# Binding a Basic Helical Surface: Worked Problems with a Nanobody

The target is the N-terminal domain of the transcription regulator BetR from Microbacterium.

Target sequence: MQTEAYGFHMNTTIEVATRIKAAIETAERTPTWVGRKAAIALTTLNRKLDGGADFTVGEVHRIAVALRVPTASLLPDDFFEQAVA

The binder is a nanobody, a single antibody domain that reaches its target mainly through three loops, CDR1, CDR2 and CDR3.

Starting design: QVQLQESGGGLVQPGGSLRLSCAASGRIFSDDDMSWFRQAPGKEREFVATAHWSNGYVFYADSVQGRFTVSRDNAKNTVYLQMNSLKPEDTAVYYCAIDRYSSTSDEPDYWGQGTQVTVSS

Numbering simply counts along each chain as shown, not by an antibody scheme.

The site poses a mixed chemical problem. Arg29, Arg36, Lys37, Arg62 and Arg68 of the target make it strongly basic, yet Trp33, Val65 and Ala66 offer greasy surface between those charges. A binder has to answer both. In the starting model, the binder's Asp31, Asp33 and Asp99 face the basic residues, while its Phe47, Tyr57, Phe59 and Tyr101 supply aromatic surface.

Structures and binding changes alike are a computational model's predictions; nobody has observed them here. Each mutant is built from the best design so far, which at first is the starting design, and its mutations are kept only if it is predicted to bind better.

## The CDR2 patch facing His61 and Val65

Is Y57F a gain-of-affinity substitution?

Result: No, affinity is predicted to be unchanged, and the best design so far keeps Tyr57. This CDR2 residue lies against the target's His61 and Val65, and Phe57 covers the same two residues. The mutation removes only a hydroxyl, so that group probably contributes little here.

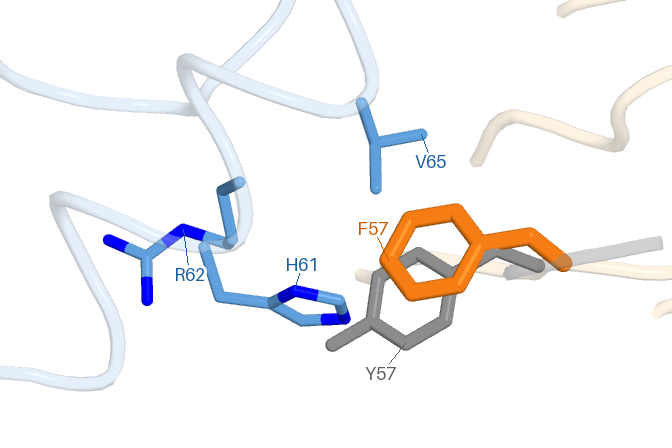
Close-up of Y57F, with the old side chain in gray, the new one in orange and the target's His61, Arg62 and Val65 in blue. Throughout, dashed lines are the polar contacts of just the one model drawn; the discussion ignores those that don't recur across predictions.

I'm worried Y57M might wreck binding. Should I be?

Result: Yes, binding is predicted to worsen, so Tyr57 stays. Tyr57 rests on the target's His61 and Val65, but with Met57 the model finds no placement of the complex it can trust. That leaves no reliable new contacts to compare, and the reason for the loss stays open.

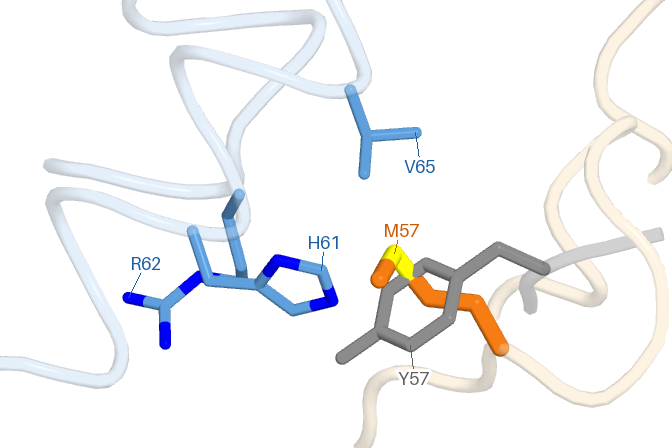
Close-up of Y57M, with the target's His61, Arg62 and Val65.

## The charged centre and the CDR3 loop

If S35E, Y57R and T104F went into the binder together, would the complex with the target be more or less stable?

Result: More stable, by prediction, and this mutant becomes the best design so far. In CDR1, Ser35 has no steady target contact, whereas Glu35 forms salt bridges with the target's Arg36 and Lys37. In CDR2, Arg57 keeps Val65 but gives up His61. In CDR3, Thr104 only skirts Glu28 and Arg29, while Phe104 lies against Arg29. Nearby, the binder's Phe47 gains contact with Arg36 and Thr50 with Lys37; His52 loses Val65, and Ser103 loses a backbone hydrogen bond to Arg29. Glu35's negative charge plausibly suits the basic pair, but the three mutations arrive together and their shares are unknown.

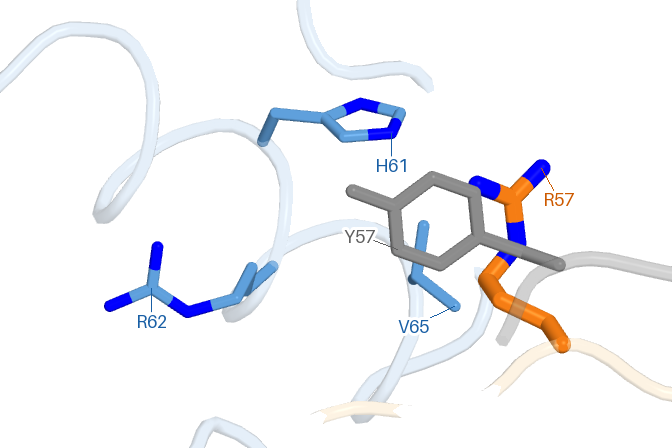
Close-up of Y57R, with the target's His61, Arg62 and Val65.

Is D99L a gain-of-affinity substitution?

Result: No, it is predicted to reduce affinity sharply, and Asp99 stays. This CDR3 residue forms salt bridges with the target's Arg36 and Lys37. With Leu99 the model settles on no reliable pose. The likely reason is charge: leucine is uncharged and cannot pair with either basic residue.

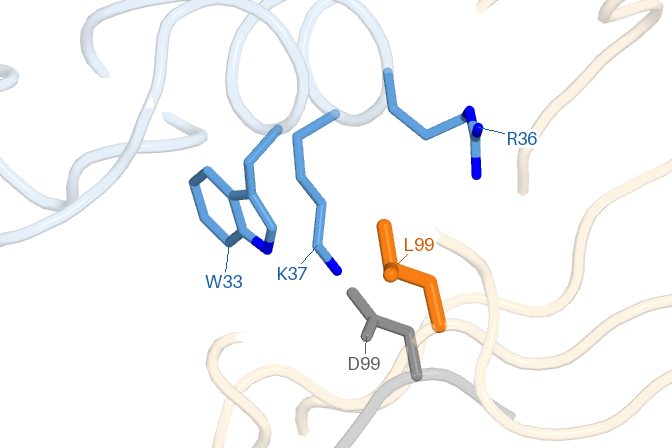
Close-up of D99L, with the target's Trp33, Arg36 and Lys37.

I'm worried E35S, Y101V and F104T together might wreck binding. Should I be?

Result: Yes, binding is predicted to worsen greatly, and the best design so far is unchanged. Two of the mutations restore starting residues. At stake are Glu35's salt bridges with the target's Arg36 and Lys37, Phe104's contact with Arg29, and Tyr101's place against Trp33 and Arg68, where its backbone also hydrogen-bonds to Arg29. The mutant has no dependable pose, so its contacts cannot show which change matters most.

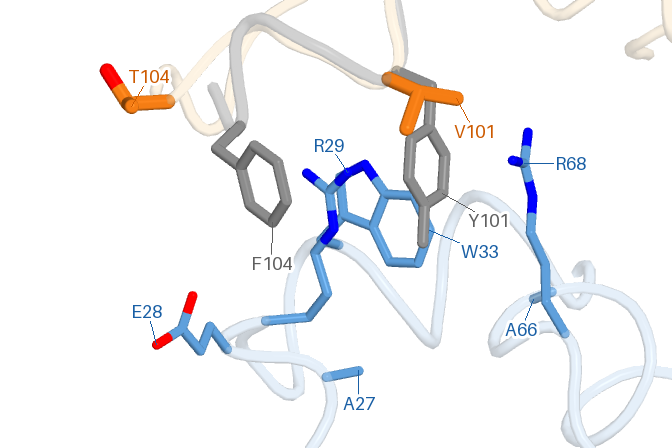
Close-up of Y101V and F104T laid onto the earlier design's pose, with the target's Ala27, Glu28, Arg29, Trp33, Ala66 and Arg68.

If S105Q went into the binder, would the complex with the target be more or less stable?

Result: More stable, by prediction, so Gln105 enters the best design so far. Ser105, in CDR3, sits at the margin of the target's Arg29 and Trp33. Gln105 stays equally loose there and comes near Arg36 as well. These contacts are too faint to explain the gain.

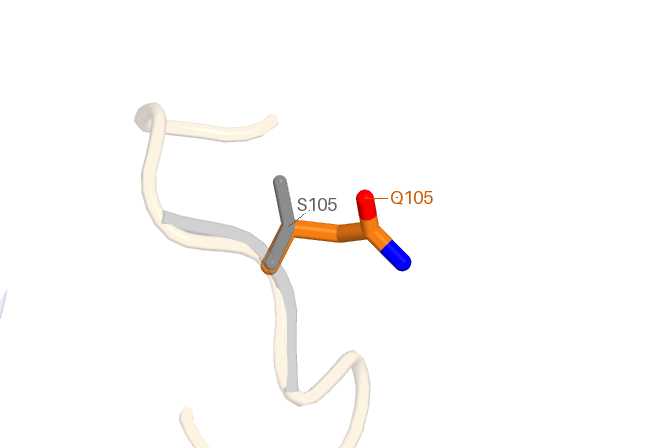
Close-up of S105Q, with no target residue close enough to be drawn.

Is the combination D33F, T50P and Y101N a gain-of-affinity change?

Result: No, it is predicted to reduce affinity severely, and none of it is kept. Asp33 loses its salt bridge with the target's Lys37; Phe33 instead lies against Lys37 and the target's Trp33. Pro50 only grazes Arg36 and Lys37, where Thr50 sat firmly on Lys37. Asn101 keeps the backbone hydrogen bond to Arg29 and adds one from its side chain, but loses Tyr101's cover over Trp33 and Arg68. Elsewhere, Arg57 bonds to His61 and Asp99 to Trp33, while Asp31's salt bridge with Arg68 and Pro108's contact with Arg36 disappear. Lost negative charge beside Lys37 may contribute, though the three effects cannot be separated.

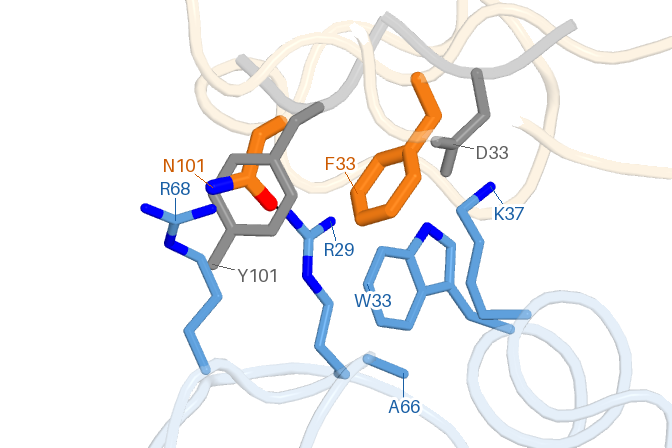
Close-up of Y101N and D33F, with the target's Arg29, Trp33, Lys37, Ala66 and Arg68.

I'm worried Y101S, F104R and D106S together might wreck binding. Should I be?

Result: Yes, binding is predicted to worsen greatly, and the best design so far stands. Ser101 retains only the backbone hydrogen bond to the target's Arg29, without Tyr101's contacts on Arg29, Trp33 and Arg68. Arg104 still lies on Arg29, but now sets like charge beside it, which probably costs something. Ser106 keeps Asp106's side-chain hydrogen bond to Thr30 and backbone bond to Arg36, but no longer rests on Thr30. No single mutation can be blamed.

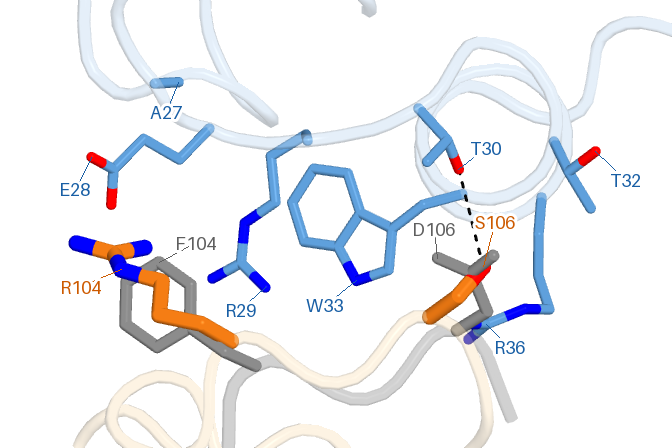
Close-up of D106S and F104R, with the target's Ala27, Glu28, Arg29, Thr30, Thr32, Trp33 and Arg36.

## The inner edge of CDR2

If F59S went into the binder, would the complex with the target be more or less stable?

Result: Less stable, by prediction, so Phe59 stays. Phe59 covers the target's Arg62 and Val65. Ser59 instead hydrogen-bonds through its side chain to the backbone of Lys37 and touches Ala39. The binder's Asp31 and Trp53 gain contact with Arg68, and Asp99 bonds to Trp33, but Asp33 and Thr50 lose their contact with Lys37, as Phe47 does with Ala39. A likely reason is that serine is too small and polar to replace the ring's greasy cover over Val65.

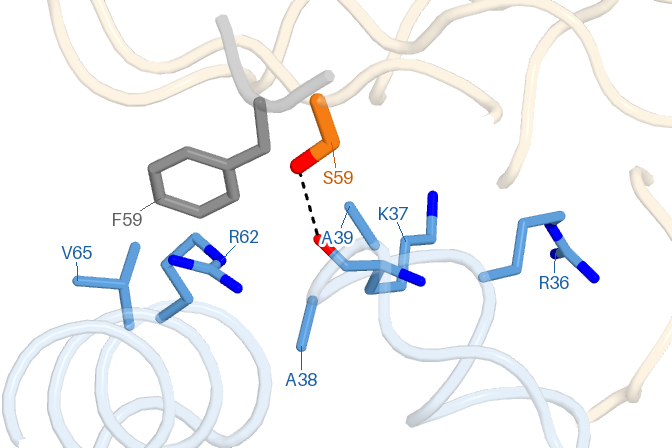
Close-up of F59S, with the target's Arg36, Lys37, Ala38, Ala39, Arg62 and Val65.

Is T50Q a gain-of-affinity substitution?

Result: No, it is predicted to reduce affinity, and Thr50 remains. Thr50 rests on the target's Lys37, while Gln50 uses its side chain to hydrogen-bond to that residue's backbone. Asp99 gains contact with Lys37, but Asp33 loses its own there and Phe47 loses Arg36. The longer glutamine may disturb its neighbours, so that the new hydrogen bond does not pay for itself.

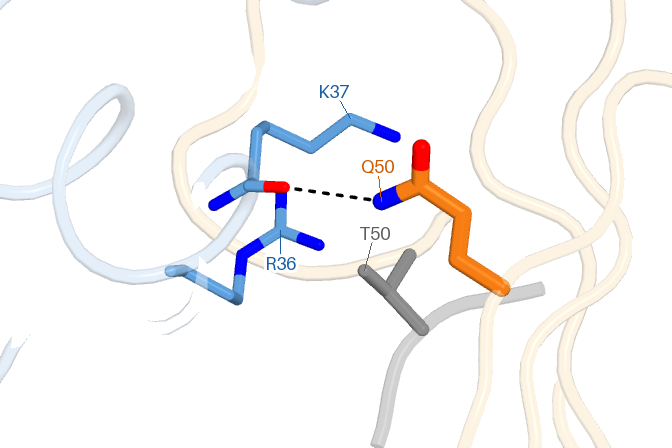
Close-up of T50Q, with the target's Arg36 and Lys37.

## The three loops around the basic patch

I'm worried Y101S might wreck binding. Should I be?

Result: Yes, binding is predicted to worsen, and Tyr101 stays. Tyr101 spans the target's Arg29, Trp33 and Arg68 and hydrogen-bonds to Arg29 through its backbone. Ser101 merely comes near Arg29, although Ser103 picks up a backbone hydrogen bond there. Here the mutation stands alone, so the loss belongs to position 101; serine probably has too little surface to replace the aromatic ring.

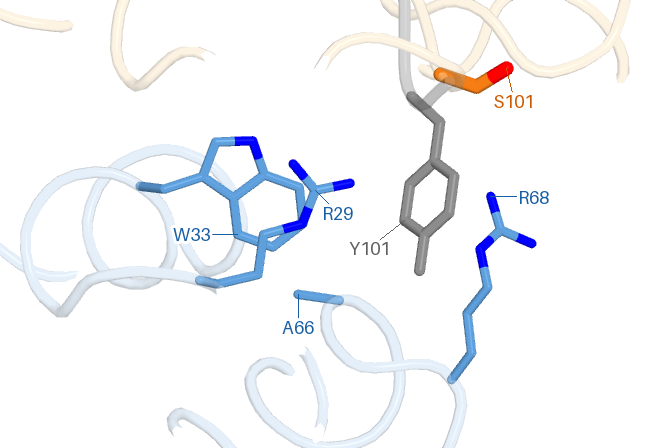
Close-up of Y101S, with the target's Arg29, Trp33, Ala66 and Arg68.

If E35S, H52Y and F104T went into the binder together, would the complex with the target be more or less stable?

Result: Much less stable, by prediction, and the best design so far is unchanged. Glu35 pairs with the target's Arg36 and Lys37, and Phe104 lies on Arg29; both revert to their starting residues. His52 has no steady contact to lose. The model gives no trustworthy pose for the mutant, so Tyr52 cannot be judged separately.

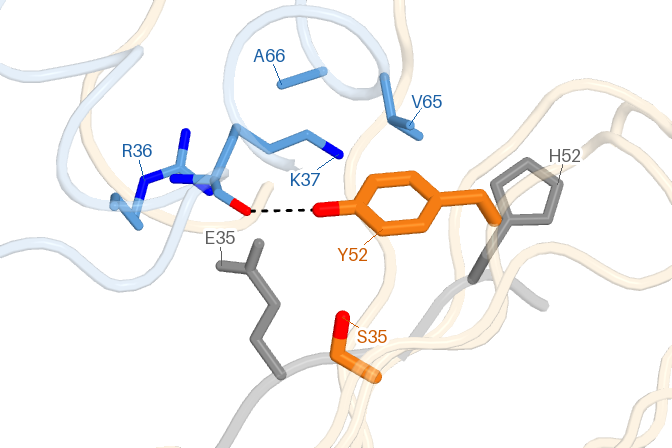
Close-up of H52Y and E35S, with the target's Arg36, Lys37, Val65 and Ala66.

Is Q105D a gain-of-affinity substitution?

Result: No, it is predicted to reduce affinity, so Gln105 stays. Gln105 hovers near the target's Arg29, Trp33 and Arg36; Asp105 remains near only the last two, while Phe104 gains contact with Glu28. An acid might seem welcome among basic residues, but it forms no salt bridge here, and the contacts do not account for the loss.

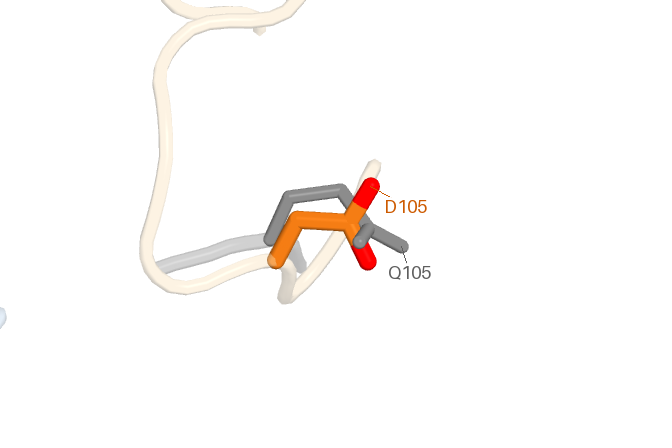
Close-up of Q105D, with no target residue close enough to be drawn.

I'm worried F59Q, Q105T and D106N together might wreck binding. Should I be?

Result: Yes, binding is predicted to worsen greatly, and nothing is carried forward. Gln59 stays on the target's Arg62 but loses Val65. Thr105 gains a backbone hydrogen bond to Arg29. Asn106 preserves Asp106's contacts with Thr30 and Arg36 and adds Trp33. Asp31 also touches Arg68, while Asp33 loses contact with Lys37 and Phe47 with Ala39. Polar Gln59 is probably a poor match for Val65, but the mutations are not tested apart.

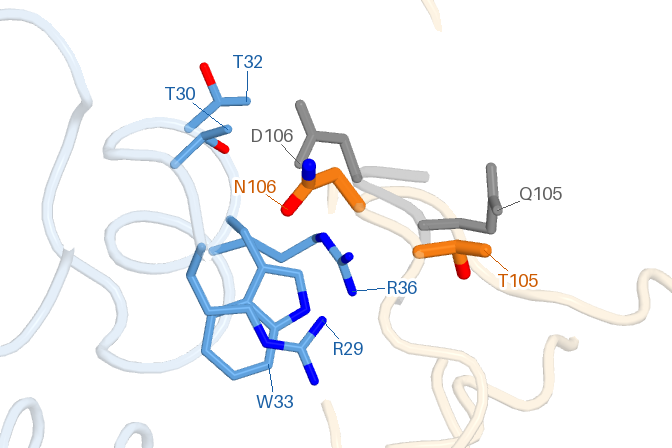
Close-up of D106N and Q105T, with the target's Arg29, Thr30, Thr32, Trp33 and Arg36.

If Y101Q, F104P and D106R went into the binder together, would the complex with the target be more or less stable?

Result: Much less stable, by prediction, and the best design so far stands. The whole binder shifts. Gln101 hydrogen-bonds through its side chain to Thr30 and to the backbones of Glu28 and Thr30, and through its own backbone to Arg36; it still lies on Arg29 and Trp33, but loses Arg68. Pro104 leaves Arg29 and only approaches Arg36. Arg106 trades Thr30 for hydrogen bonds to Lys37. Asp31's salt bridge with Arg68 and the contacts of Asp33 with Lys37 and Phe37 with Arg36 are lost. Adding positive charge to a basic site may hurt, but no mutation is isolated.

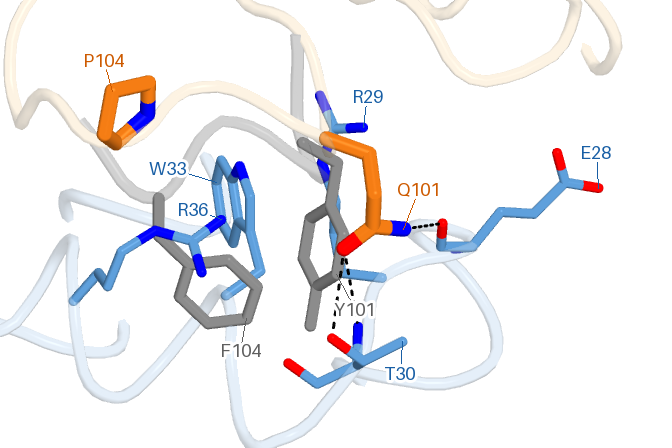
Close-up of Y101Q and F104P, with the old binder laid onto the new pose and the target's Glu28, Arg29, Thr30, Trp33 and Arg36.

Is the combination D31E, D33R and R57Q a gain-of-affinity change?

Result: No, it is predicted to reduce affinity severely, and all three original residues stay. Asp31 pairs with the target's Arg68, Asp33 pairs with Lys37, and Arg57 lies on Val65. The mutant yields no reliable pose. Arg33 would swap an attractive charge for a like one near Lys37, a plausible part of the loss, though its share is unknown.

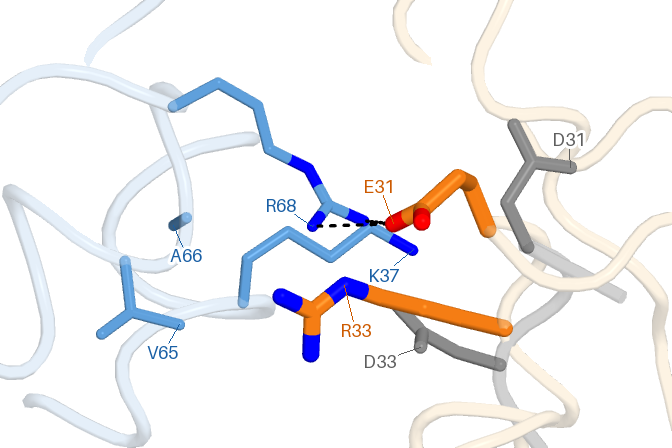
Close-up of D33R and D31E, with the target's Lys37, Val65, Ala66 and Arg68.

I'm worried H52F might wreck binding. Should I be?

Result: No, it is predicted to enhance binding greatly, and Phe52 enters the best design so far. His52, in CDR2, has no steady target contact; Phe52 lies across the target's Lys37, Val65 and Ala66. Thr50 gains a hydrogen bond to Lys37, and Asp99 gains one to Trp33 plus closer contact with Lys37. Asp33 loses some contact with Lys37. The likely reason is that a greasy aromatic ring suits Val65 and Ala66.

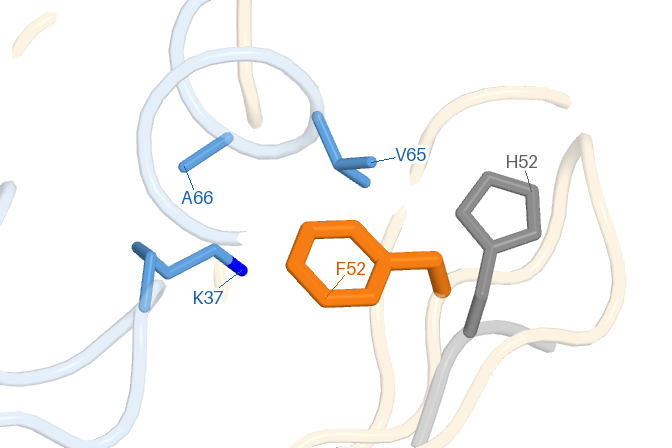
Close-up of H52F, with the target's Lys37, Val65 and Ala66.

This last mutant is the overall best. It carries S35E, H52F, Y57R, T104F and S105Q, and is predicted to bind far better than the starting design.

Final design: QVQLQESGGGLVQPGGSLRLSCAASGRIFSDDDMEWFRQAPGKEREFVATAFWSNGRVFYADSVQGRFTVSRDNAKNTVYLQMNSLKPEDTAVYYCAIDRYSSFQDEPDYWGQGTQVTVSS

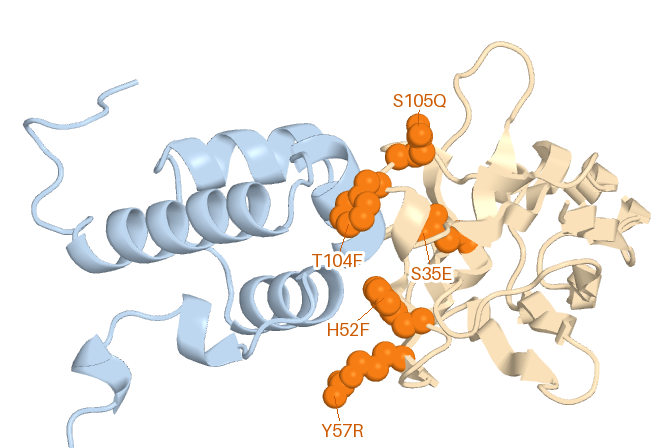
The whole final complex, with the target in pale blue, the binder in pale orange and the side chains that differ from the start as orange spheres.

## What this target wants from a binder

The predictions favor acids facing the basic centre. Asp99 has the clearest case, since replacing it alone is costly. Asp33 and Glu35 also pair with Lys37, and Glu35 with Arg36 too, but they are tested only in combinations. Acid is not welcome everywhere, as Asp105 shows; Gln105 is preferred there for reasons the contacts leave unclear.

The predictions also favor aromatic rings over the greasy surface: Phe52 on Val65 and Ala66, Phe59 on Val65, and Tyr101 on Trp33. Single mutations support each of these. Phe104 against Arg29 looks useful but is never isolated. Position 57 accepts Tyr or Phe equally in the starting design, and Arg57 belongs to the improved one, though its own effect is unknown. At position 50, compact Thr is preferred to longer Gln.

What to avoid, on these predictions, is removing Asp99's charge or shrinking the rings at 59 and 101. Adding positive charge at 33, 104 or 106 appears only in much weaker combinations, so it is a reasonable suspicion rather than a settled lesson. Nor is a new hydrogen bond enough by itself: Ser59 and Gln50 each gain one and are still predicted to bind worse.